The starting design is a 79-residue helical minibinder set against a DNA-binding/molybdate-binding domain-containing protein, of which the sequence here may be a single domain.

Target: MKVSARNQLVGKVVDIIEGAVNNEVILSLAHGEKLATIITKESCDTLHIKKDGEAIAIIKAPWVVLALPDCGLNFSARNQFTGKVTHLSQGAVNSTVHLETTKGLELTAVITNESLQEMQLAKGSEVLALVKASSVIVATRK

Starting design: SNGGITRDDLRELSLEELYELAEDFGLPRADYRERYPDYTDAEMKEEIVEDIMDNLEAFPDNEKQIAVAREALRKHRAQ

The binder's D24 and G26 form backbone hydrogen bonds with the target's A92–N94 stretch, while N55, N62 and Q65 hydrogen bond to target N94. Nearby, F59 rests against target P62, V110, I111 and T112. Along helix 4, E43, D51 and D54 form salt bridges with target K2, R6 and K60, respectively.

All structures and binding effects described here are computed, not measured. Residues belong to the binder unless marked as the target's. Each trial modifies the running best, initially the starting design, and substitutions carry forward only where stated.

## Trial 1: V68A

V68A, in helix 5, is predicted to bind worse than the starting design. Both valine and alanine only graze target V93, and D54 gains a contact with target P62, so the contacts do not explain the loss.

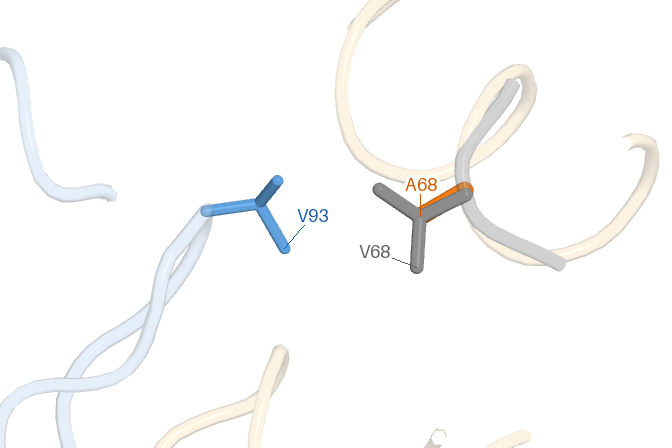
V68A near target V93, with the old side chain in gray, the new one in orange and target residues in blue. In every panel, a dashed line is a polar contact in that particular model; the description keeps to bonds found in a majority of the models.

## Trial 2: P28D, E50L and F59I

With P28D, E50L and F59I together, computed binding goes down sharply. The original residues touch target S89, target S4 and the patch around target V110, respectively, but the variant cannot be placed reliably. Losing the aromatic ring may matter, although no substitution can be singled out.

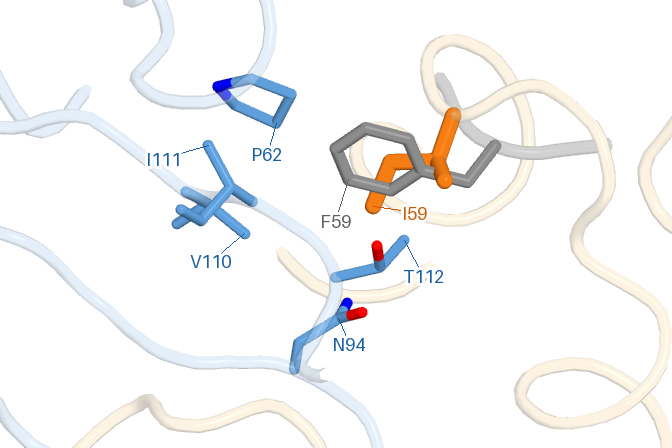
F59I with target P62, N94, V110, I111 and T112.

## Trial 3: E57F

E57F, in helix 4, leaves predicted affinity about the same. Neither side chain holds a steady contact with the target. Elsewhere, Q65 gains a hydrogen bond to the backbone of target V93, while F59 loses touch with target P62.

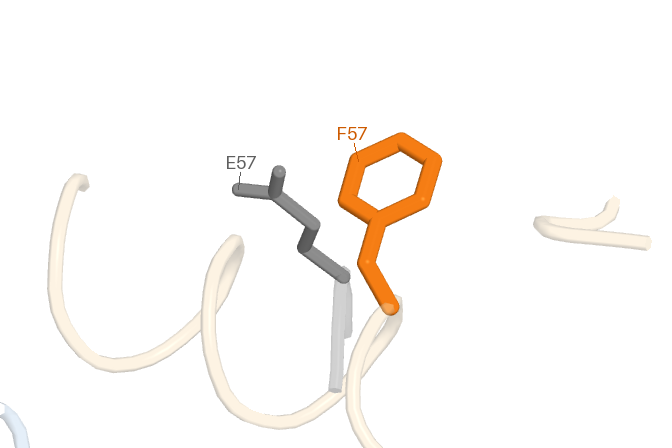
E57F, with no target residue near enough to show.

## Trial 4: R29A

R29A, in helix 3, performs about as well as the running best in silico. Neither arginine nor alanine engages the target consistently, which probably explains why the charge is dispensable.

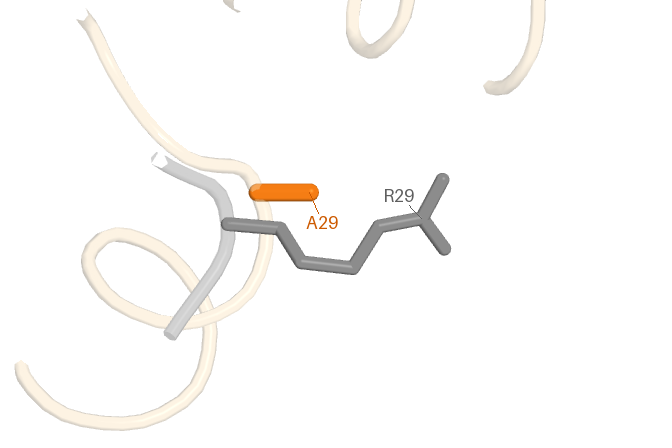
R29A, with no target residue within drawing range.

## Trial 5: P28Q

Predicted affinity falls with P28Q. The loop proline lies against target S89, whereas the glutamine variant has no dependable docked position. Proline restricts the backbone, so it may both supply a contact and hold this loop in shape.

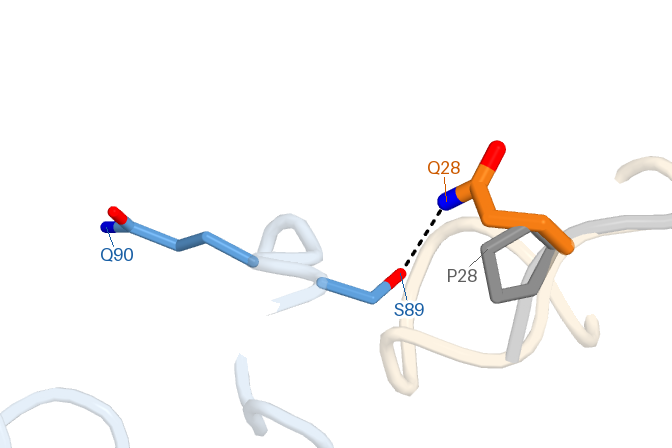
P28Q beside target S89 and Q90.

## Trial 6: G26T, L27D and K64F

The combination of G26T, L27D and K64F is strongly disfavored by the calculation. Originally, the G26 backbone bonds to target N94 and T96, L27 brushes target R6 and T96, and K64 leans on target V93. The variant's placement is uncertain. A branched side chain in place of glycine could disturb the backbone pairing, but that effect is not isolated.

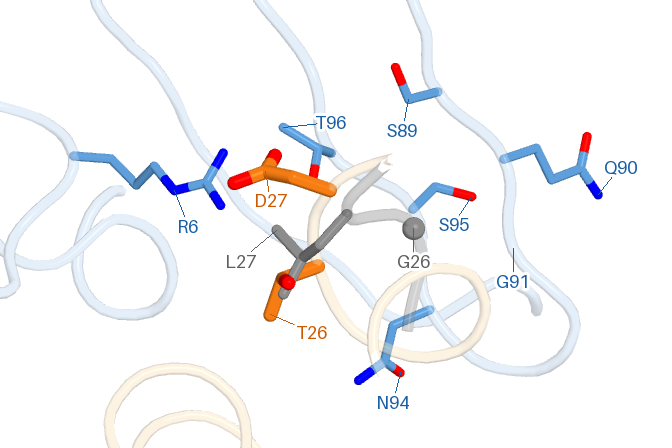
G26T and L27D laid onto the earlier design's pose, near target R6, S89, N94 and T96.

## Trial 7: R35E

R35E, in helix 3, underperforms in silico. The arginine lies against target R6 despite their shared positive charge, and glutamate makes no lasting contact in its place. The packing seems to be worth more than relief from repulsion, and an opposite charge does not guarantee a salt bridge.

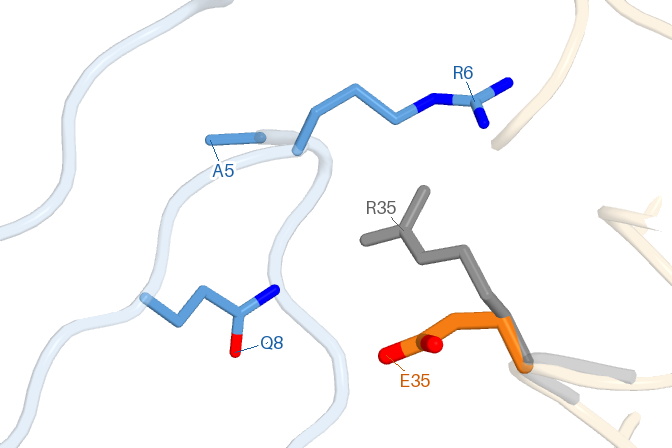
R35E with target A5, R6 and Q8.

## Trial 8: D51V

Computed binding goes down with D51V. Valine cannot keep the aspartate's salt bridge to target R6, and the hydrogen bond from Y32 to that arginine also disappears. This suggests that target R6 needs an acidic partner on helix 4.

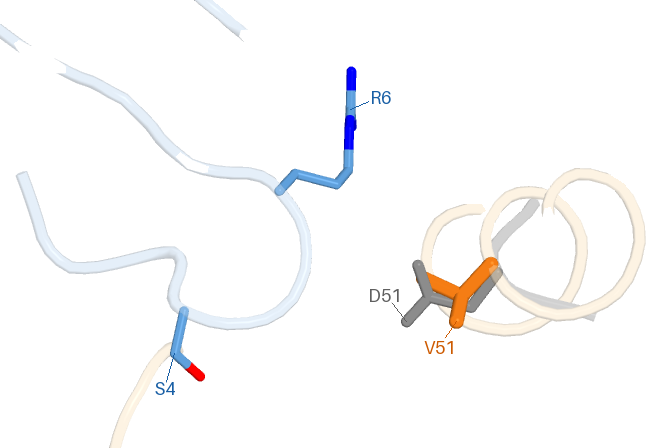
D51V near target S4 and R6.

## Trial 9: E43D

E43D makes little difference to predicted affinity. Aspartate is shorter by a methylene group but still forms the salt bridge with target K2, so this helix 4 site appears to accept either length.

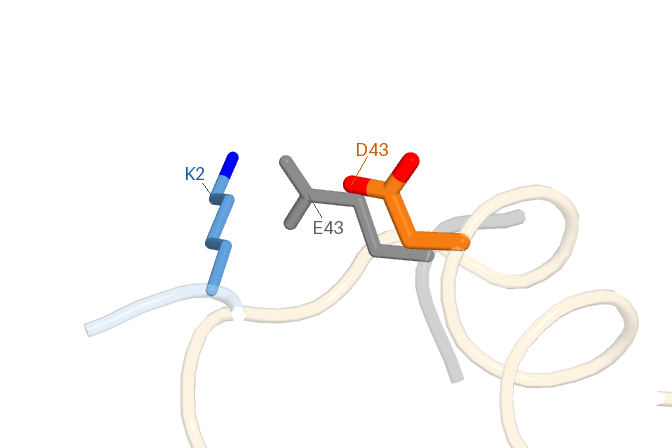
E43D beside target K2.

## Trial 10: R35Q, K64A and Q65L

A variant carrying R35Q, K64A and Q65L is predicted to bind far worse. In the running best, R35 meets target R6, K64 and Q65 touch target V93, and Q65 bonds to target N94. Leucine's side chain cannot make that hydrogen bond, but with several changes and no trustworthy model of the complex, the cause stays open.

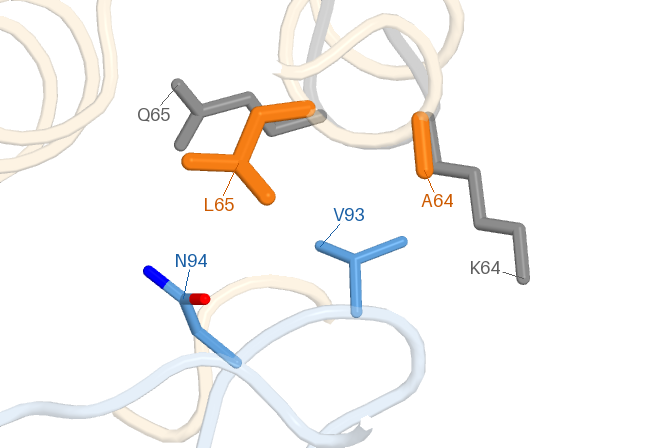
Q65L and K64A with target V93 and N94.

## Trial 11: D24S

The calculation disfavors D24S, in helix 2. Serine keeps the backbone hydrogen bonds to target A92 and V93 and extends them to target N94, but loses the aspartate's close fit against target A92. That fit may count for more than the added bonding.

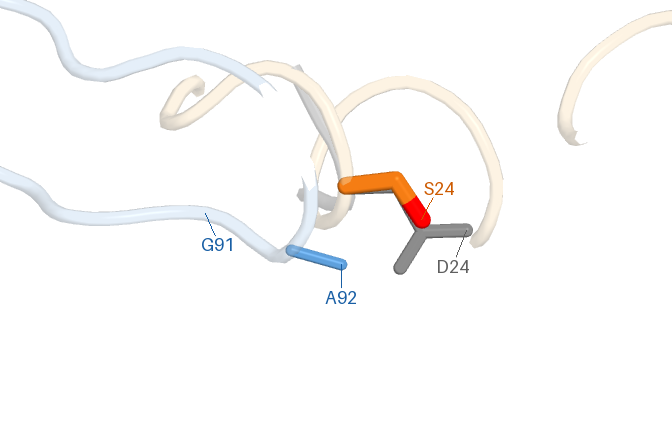
D24S beside target G91 and A92.

## Trial 12: D24N, E43P and F59A

Predicted affinity falls steeply with D24N, E43P and F59A. The original residues engage target A92 and V93, target K2 and the patch around target V110, and no reliable binding arrangement emerges without them. Proline removes a charge and may distort helix 4, while alanine removes a large nonpolar surface. Any of the substitutions could contribute.

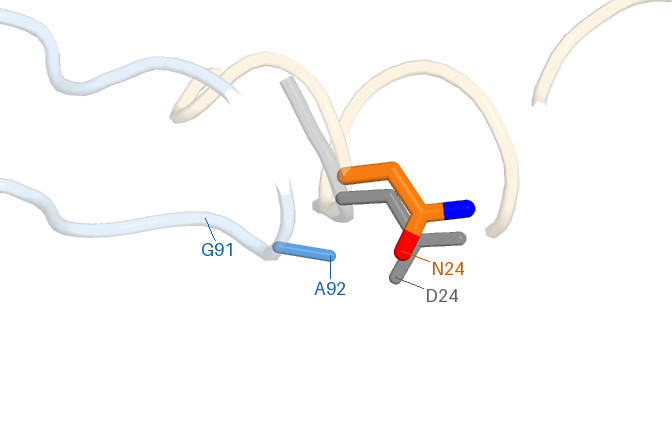
D24N near target G91 and A92.

## Trial 13: D31P

D31P is predicted to bind worse. The aspartate only skims target R6, S89 and H98, yet the variant cannot be docked with confidence. Proline lacks a backbone amide hydrogen and may unsettle helix 3.

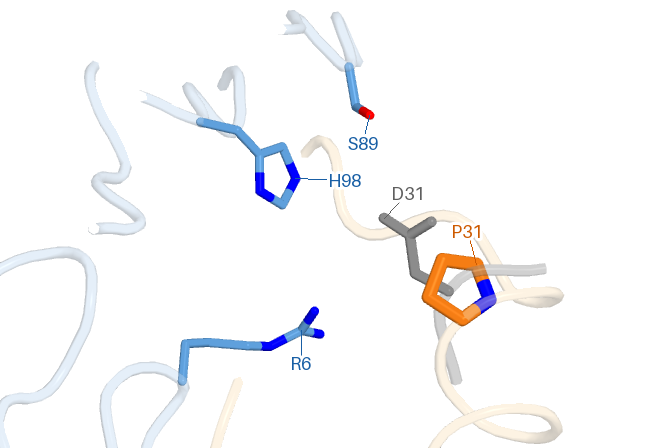
D31P with target R6, S89 and H98.

## Trial 14: N55Q

N55Q, in helix 4, outperforms the starting design in silico by a wide margin. Glutamine keeps the hydrogen bond to target N94 and also reaches target V110. Meanwhile F59 gains contact with target N94 and V68 with target V93, while E50 loses target S4 and K64 loses target V93. The longer amide probably fills this region better without giving up its polar partner. This variant becomes the running best.

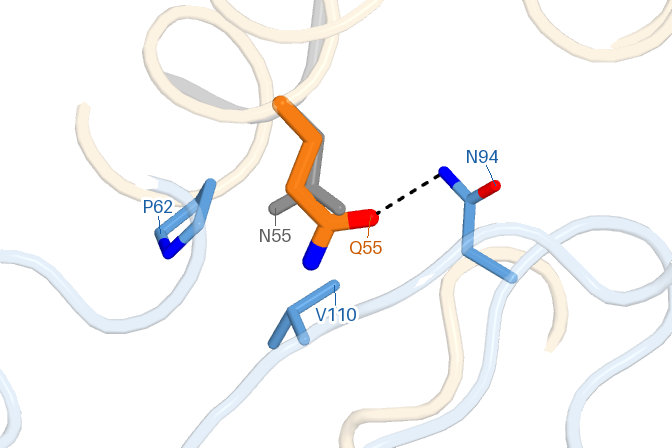
N55Q among target P62, N94 and V110.

## Trial 15: R33L, E57F and K75R

Computed binding goes up with R33L, E57F and K75R. Positions 33 and 75 have no persistent target contact before or after. In the running best, E57 now touches target W63, and phenylalanine does too, plausibly suiting the indole ring better. However, E57F alone is neutral in the starting design and is not isolated here, so the credit is uncertain. All three substitutions carry forward.

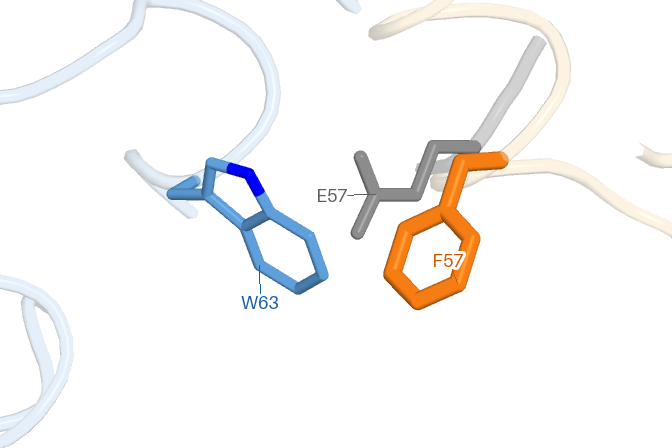
E57F beside target W63.

## Trial 16: P28S

P28S underperforms the running best in silico. Serine gives up the contact with target S89, and F59 loses target N94, although D31 gains a salt bridge to target R6. As with P28Q, the loss of proline's packing or rigidity is a likely cause.

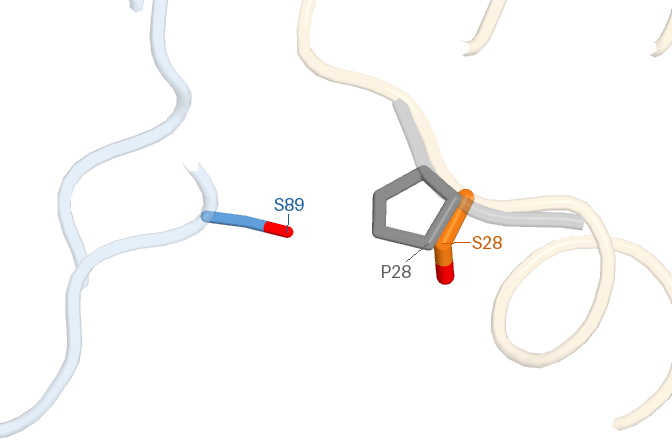
P28S near target S89.

## Trial 17: D51E

Predicted affinity rises with D51E. Glutamate preserves the salt bridge to target R6 that valine loses. New bridges join D31 to target R6 and E50 to target K60, while Y32 stops hydrogen bonding to target R6. The longer acid may let the surrounding charges pair more comfortably, and it joins the running best.

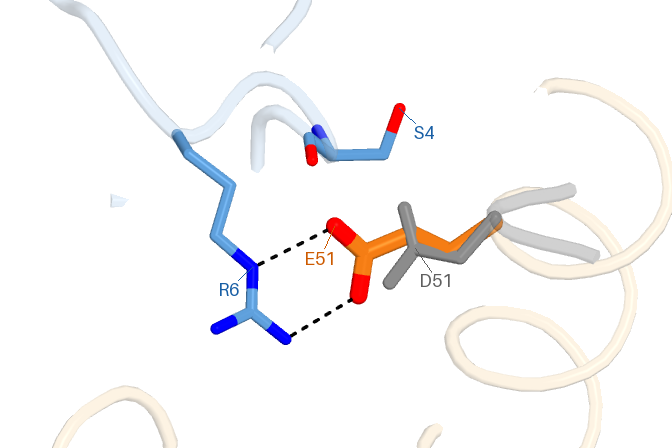
D51E with target S4 and R6.

## Trial 18: E23Y, P28W and F59Y

Together, E23Y, P28W and F59Y are predicted to bind far worse. Position 23 stays at the fringe, near target G91 and A92. W28 keeps target S89 and bonds to the backbone of target Q90, while Y59 bonds to the backbone of target V110 but leaves target P62.

D24 and D31 also gain hydrogen bonds. However, D31 loses its bridge to target R6, Y36 its bond to target V3, and N62 its contact with target T112. The bulkier residues may shift the whole interface, though their separate effects are unknown.

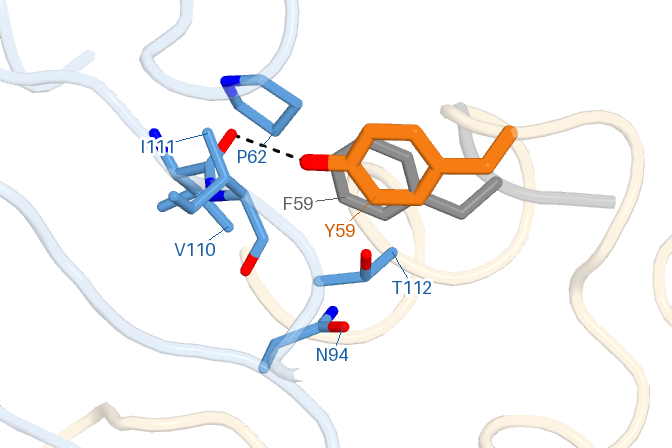
F59Y among target P62, N94, V110, I111 and T112.

## Trial 19: Y32L

Y32L, in helix 3, is disfavored by the calculation. Either side chain makes only glancing contact with target R6, but with leucine both D31 and R35 disengage from that arginine. New contacts, including a salt bridge from K64 to target E114, apparently do not compensate. Tyrosine may help position its neighbors.

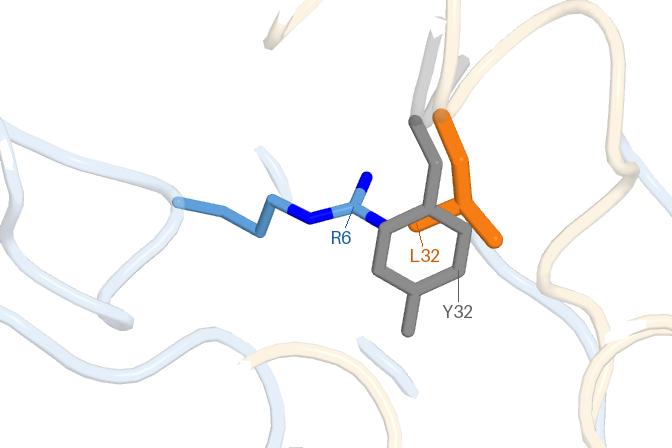
Y32L near target R6.

## The resulting design

The overall best is the design from trial 17, carrying R33L, D51E, N55Q, E57F and K75R. It is predicted to bind far better than the starting design, and its interface is modelled with confidence.

Final design: SNGGITRDDLRELSLEELYELAEDFGLPRADYLERYPDYTDAEMKEEIVEEIMDQLFAFPDNEKQIAVAREALRRHRAQ

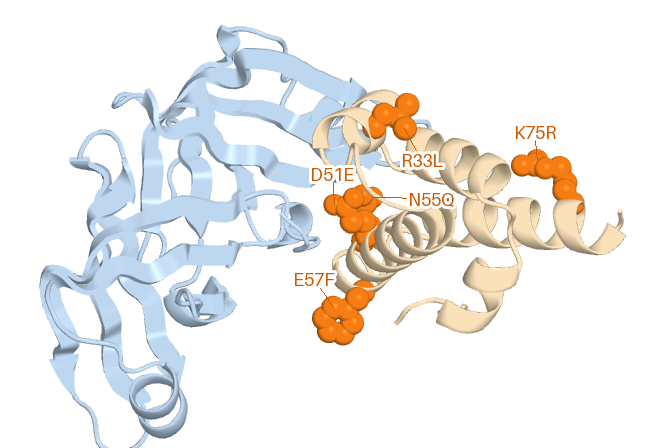
The whole final complex, with the target in pale blue, the binder in pale orange and side chains that differ from the start as orange spheres.

## What this target wants

The predictions favor a binder that pairs its backbone with target A92–N94 through D24 and G26, and offers target N94 amide side chains at positions 55, 62 and 65. Glutamine at 55, which also reaches target V110, gives the clearest single gain. The favored design keeps phenylalanine at 59 against target P62 and V110–T112 and places another at 57 against target W63, although support for both comes only from combined substitutions.

Around target R6, the calculation prefers an acid at 51, glutamate over aspartate, with Y32 and R35 retained. Either acid serves at 43 opposite target K2, while E50 and D54 pair with target K60. Aspartate at 24, proline at 28 and valine at 68 are each favored over the replacements tried singly.

The predictions argue against proline at 31, charge reversal at 35, loss of the acid at 51, and enlarging positions 23, 28 and 59 together. Added hydrogen bonds or salt bridges do not by themselves raise predicted affinity, and the favored single substitutions keep an existing interaction while slightly extending the side chain's reach.